Engineer: The target is a DUF2797 domain-containing protein from Bacteroidota, possibly just one domain of it: MEFTGQIRKMITQIGMPIQYYLNLSNDLIHMNHLIGKKLKIHHIGYQCVECGTDTPIFRMGFCKKCFFESPYASETILKPELSKAHLGIEERNLEVEKEIQLQPHIVYLAYTGDVKVGVTRATQVPTRWIDQGATFALPIARTENRYEAGMIEVELKKHLADKTNWRKMLQDERESEIDLLDFRNQIRHLFPEESRKFFMDEEEIHRLDYPYTASEKITAFTLEKQPNFEGKLSGIKGQYLSFEGGSVMNVRSHEGFVITLSIAL

The starting design is a 79-residue minibinder: EDEVPVIKNSMLEEIKEVLKKADEYSEEELREKLKEVLEKYGLKFKDLKIEEGFVVLSFYTNGFKITNVFDLDEVKKEN

How does it sit?

Analyst: Its third strand pairs with the target backbone at L28 and H30. Binder F54, V56 and V69 gather around target M1, while K65 forms a salt bridge to target D27, and D71 and E74 to target K37. The N-terminal loop runs past target I11 and Q13. All structures and binding effects here come from computation, not measurement.

Engineer: The first trial is I7L+F54H. Binder I7 hydrogen-bonds to target Q13 through the backbone, and F54 rests against target M1, K37 and L265. What happens?

Analyst: The pair is predicted to be deleterious, so the start remains the incumbent. No reliable binding pose emerges. A polar histidine may suit that largely greasy patch poorly, but either replacement could be responsible.

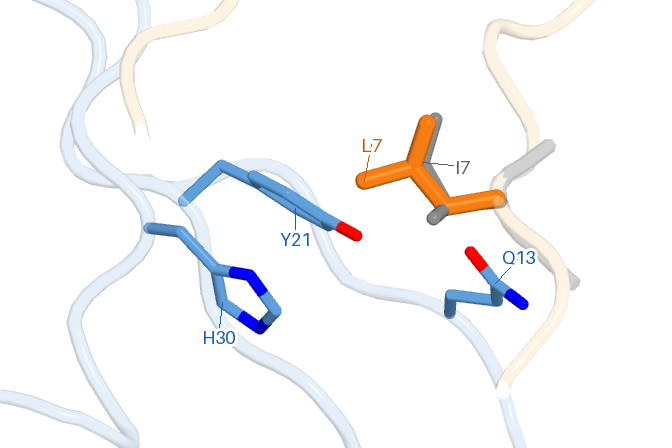
I7L near target Q13, Y21 and H30, with the variant overlaid on the earlier pose, the old side chain gray, the new orange and target residues blue. The close-ups each come from a single predicted structure, whose polar contacts are dashed; the text follows the consensus of the predictions, so the two can differ.

Engineer: What about P5V+V6D+L48M? Loop residue P5 lies on target I11 and L28, V6 grazes target Q13, and L48, in the first strand, has no stable contact.

Analyst: This is predicted to be strongly beneficial, and all three enter the incumbent. V5 packs against target I11 and Y21, D6 hydrogen-bonds to Q13, and binder V69 gains target F3. M48 makes no lasting contact. The loop may be better seated, though no replacement can be credited alone.

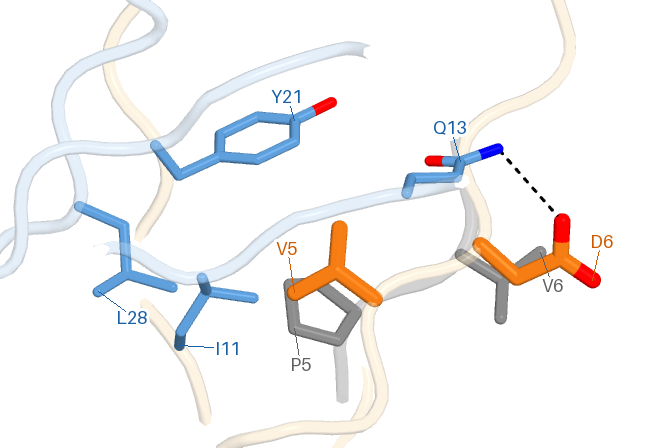
P5V and V6D with target I11, Q13, Y21 and L28.

Engineer: And E3W+D6S+I7M? E3 brushes target I11, while D6 and I7 both hydrogen-bond to target Q13.

Analyst: Together they are predicted to be strongly deleterious. Both bonds disappear, W3 finds no partner, and M7 only skims target Y21 and H30. Binder L12 gains target H33, but releasing Q13 probably matters more.

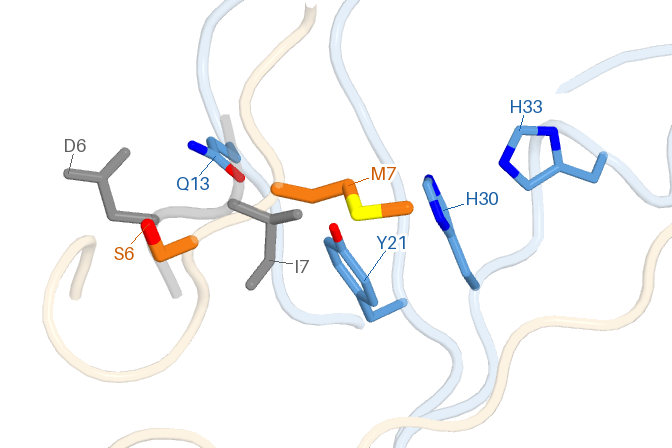
I7M and D6S with target Q13, Y21, H30 and H33.

Engineer: Take F54W+V56K+K65R. In the second strand, F54 covers target M1, K37, A264 and L265, and V56 touches M1. K65 has its salt bridge to target D27.

Analyst: The effect is predicted to be deleterious. R65 keeps the bridge and K56 reaches target M1 and F3, but W54 retains only K37 and L265, and binder V69 loses target L34. Extra bulk and charge may disturb this hydrophobic cluster.

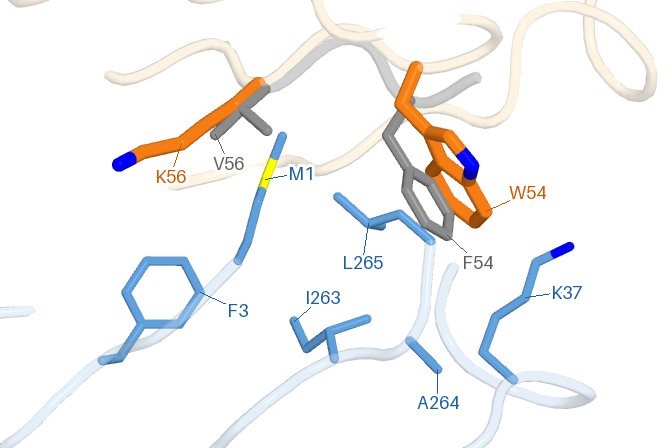
F54W and V56K with target M1, F3, K37, I263, A264 and L265.

Engineer: How does E3R+I7S+E52Q fare? E3 and loop residue E52 lightly touch target I11 and L265, respectively, and I7 bonds to target Q13.

Analyst: It is predicted to be strongly deleterious. Q52 stays marginal, R3 and S7 hold nothing, and binder V5 leaves target I11 and Y21. Binder T67 also loses a hydrogen bond to target D27. The N-terminal loop seems to come unseated.

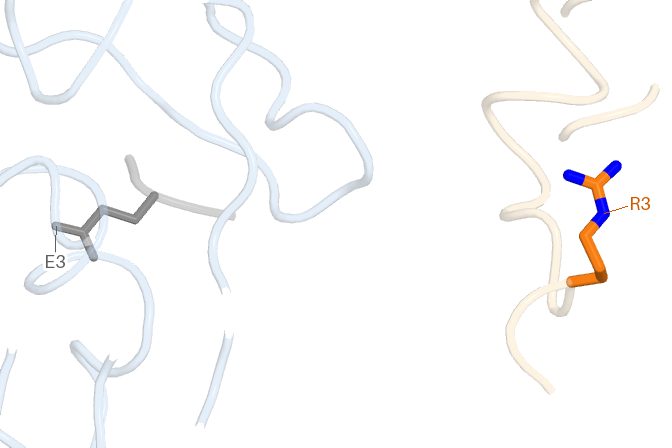
E3R, with the old binder overlaid on the new pose and no target residue near enough to draw.

Engineer: Consider I7Y+K65I, at the binder's backbone bond to target Q13 and its salt bridge to target D27.

Analyst: That combination is predicted to be deleterious. The pose shifts: binder V5 takes over bonding to Q13, and F54 loses target M1 and A264. I65 makes backbone bonds to target N26 and L28 but cannot pair with a charge, which may contribute.

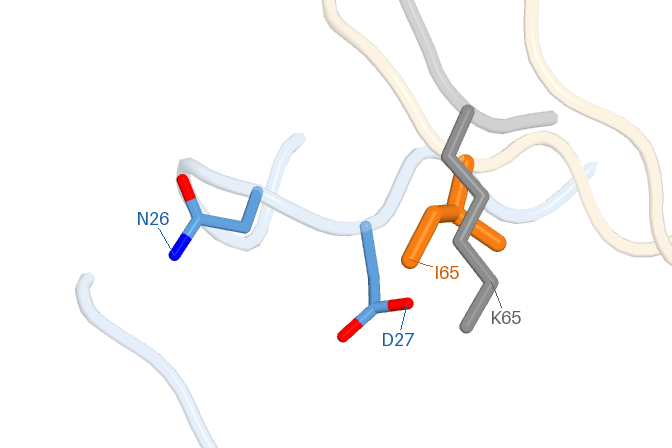
K65I with target N26 and D27.

Engineer: What of L12Y+E74D? L12, in the first helix, grazes target H30 and H33. E74, in the third, pairs with target K37.

Analyst: These are predicted to be beneficial, and both join the incumbent. Y12 packs on both histidines and hydrogen-bonds to target Y21 and H30, plausibly because a ring with a hydroxyl suits these polar aromatics. D74 keeps the salt bridge, and binder V69 gains target I263. The replacements' separate shares are unknown.

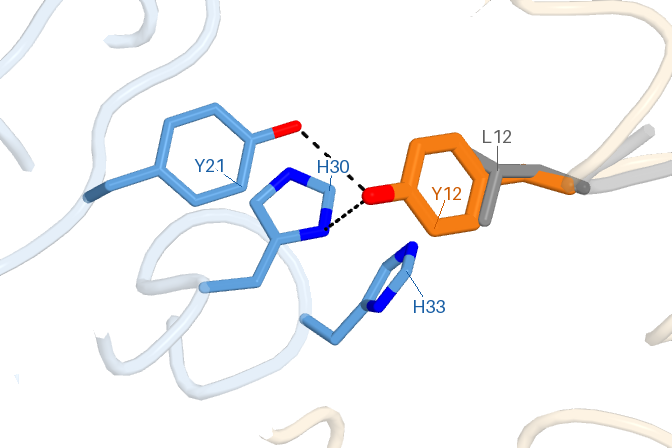
L12Y with target Y21, H30 and H33.

Engineer: Next is I7S+K16T+N68Y. I7 bonds to target Q13, K16 in the first helix brushes target H33, and N68 in the third strand hydrogen-bonds to target H30 and H33.

Analyst: The set is predicted to be deleterious. S7 and T16 have no stable contacts, and binder V5 again loses its packing. Y68 bonds to target Y21, while binder Y12 trades Y21 for H33. The two binder tyrosines may compete, although the loosened loop could also explain it.

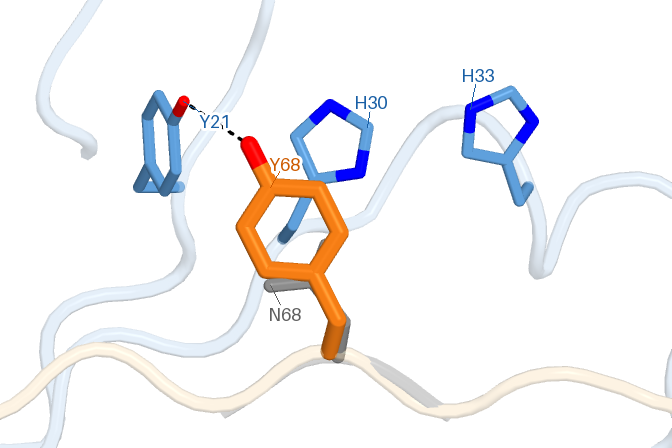
N68Y with target Y21, H30 and H33.

Engineer: And E1D+I7Y+F70T? E1 now only skims target R121 and Q124, I7 holds target Q13, and F70, in the third strand, lies against target H33.

Analyst: This trial is predicted to be strongly deleterious. D1 and T70 make no lasting contact, and Y7 merely grazes target Q13 and Y21. Binder V4 gains target I11, but F64 loses it. Threonine may be too small and polar to cover H33, and the Q13 bond is gone again.

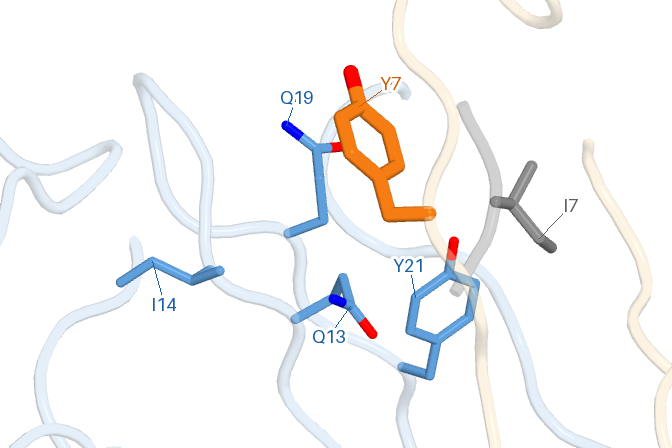
I7Y with target Q13, I14, Q19 and Y21.

Engineer: What follows from E52I+K65N+D71N? E52 brushes target L265, while K65 and D71 form salt bridges to target D27 and K37.

Analyst: They are predicted to be strongly deleterious. N65 still hydrogen-bonds to D27 and N71 still touches K37, but both bridges vanish, and I52 holds nothing. Binder D2 also comes near the like-charged target D131. Neutral amides are probably poor substitutes for these charges.

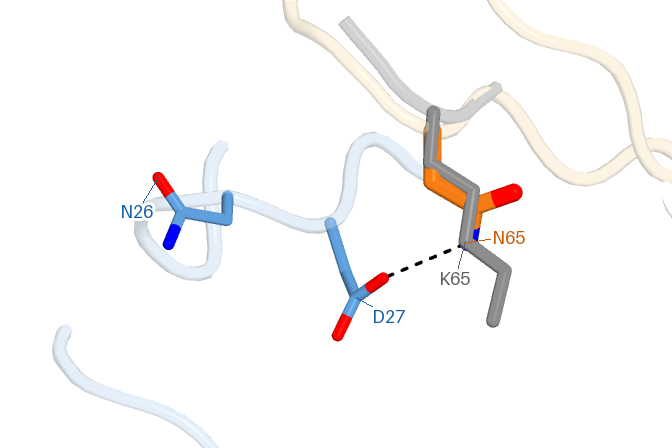
K65N with target N26 and D27.

Engineer: How about E3Q+F64L+F70I? E3 grazes target I11. In the third strand, F64 packs against target I11 and L28, and F70 against target H33.

Analyst: The trio is predicted to be beneficial and is carried into the incumbent. Q3 packs on I11, L64 keeps L28, and I70 keeps H33. Binder N68 gains packing on H33 as Y12 loses it. Perhaps the smaller leucine makes room for an uncharged glutamine at I11, but the contacts don't settle the cause.

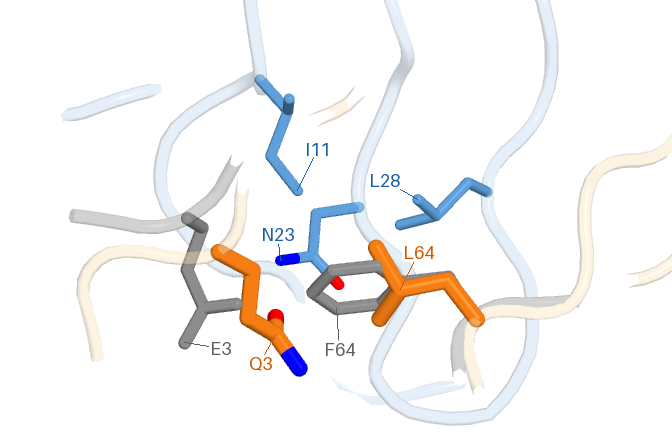
F64L and E3Q with target I11, N23 and L28.

Engineer: Now D6S+Y12S. By this point D6 only brushes target Q13, while Y12 hydrogen-bonds to target Y21 and H30.

Analyst: The change is predicted to be neutral, and the incumbent stays. S6 still brushes Q13, S12 has no stable contact, and binder N68 loses some of its hold on target H30 and H33. The contacts don't explain this tolerance, which cautions against crediting D6 or Y12 for the earlier gains.

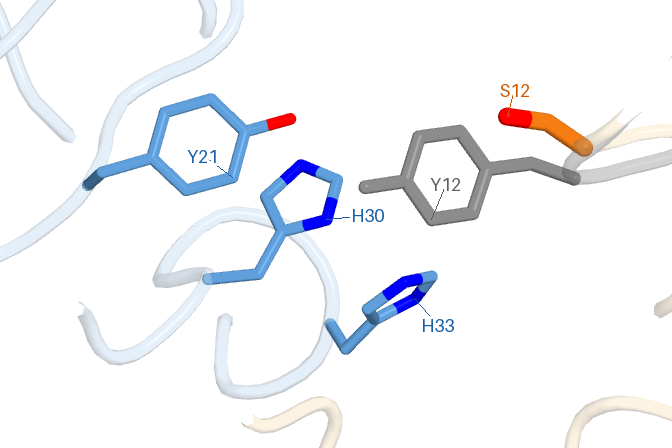
Y12S with target Y21, H30 and H33.

Engineer: What about E1T+D2P+F54M? E1 has no regular partner, D2 hydrogen-bonds to target Q124, and F54 spans target M1, K37, I263, A264 and L265.

Analyst: This is predicted to be neutral, leaving the incumbent in place. Neither T1 nor P2 engages the target, and M54 keeps just M1 and L265. The tip's hydrogen bond seems dispensable, and a flexible hydrophobic side chain may cover enough of the patch.

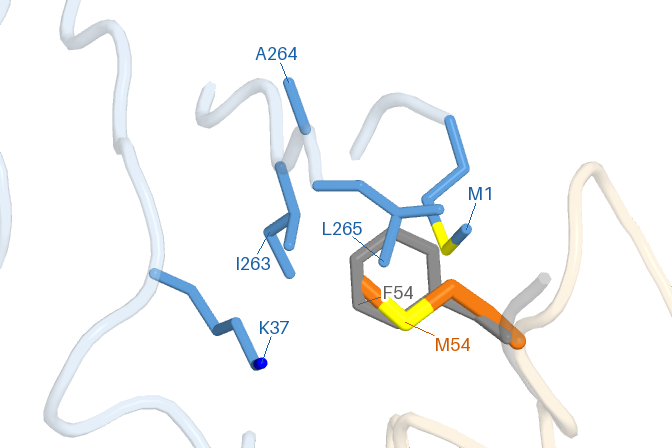
F54M with target M1, K37, I263, A264 and L265.

Engineer: And E1N+V56F+K65A? E1 is unengaged, V56 touches target M1, and K65 pairs with target D27.

Analyst: The result is predicted to be deleterious. N1 grazes target R8, and F56 reaches target M1 and F3, while binder F54 loses M1 and A264. A65 keeps only its backbone bond to target L28, though binder K46 picks up a salt bridge to D27. Crowding around M1, the missing lysine, or both may be responsible.

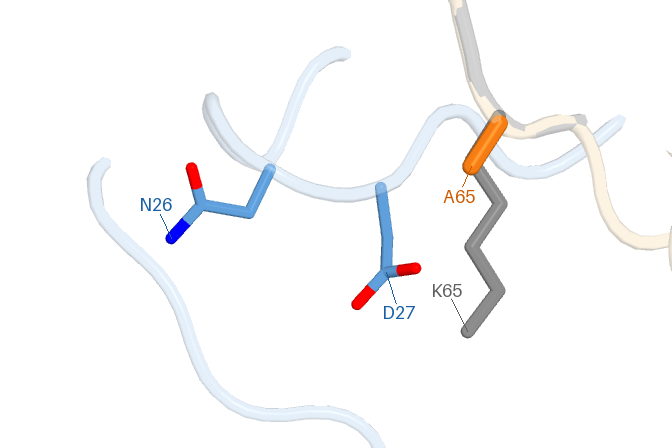
K65A with target N26 and D27.

Engineer: Which design is best overall?

Analyst: The incumbent carrying E3Q+P5V+V6D+L12Y+L48M+F64L+F70I+E74D. It has a confidently modelled interface and is predicted to bind far better than the start: EDQVVDIKNSMYEEIKEVLKKADEYSEEELREKLKEVLEKYGLKFKDMKIEEGFVVLSFYTNGLKITNVIDLDDVKKEN

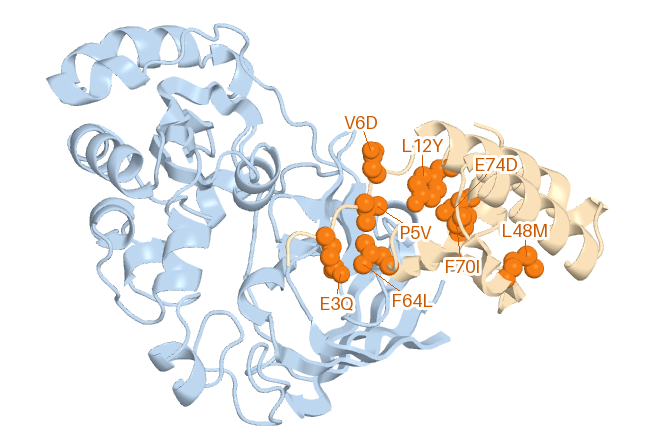
The whole final complex, with the target pale blue, the binder pale orange and side chains that differ from the start as orange spheres.

Engineer: So what does this target want from a binder?

Analyst: The predictions favor a strand paired with target L28 and H30 through binder positions 65 and 67, flanked by complementary charges: K65 for target D27, and acids at 71 and 74 for target K37. They favor hydrophobic side chains at binder 54, 56 and 69 around target M1, at 64 and 66 over target L28, and at 70 against target H33, with N68 hydrogen-bonding to the target's histidines. In the loop, they favor Q3 and V5 against target I11, and I7 with its backbone bond to target Q13. Binder positions 1, 2, 6 and 12 look more forgiving.

They argue against neutralizing the salt bridges, enlarging positions 54 and 56, or replacing I7 or K65. Every variant at those two positions is predicted to be deleterious, even with leucine at 7 or arginine at 65. Each comes with other replacements, however, so these preferences remain inferences.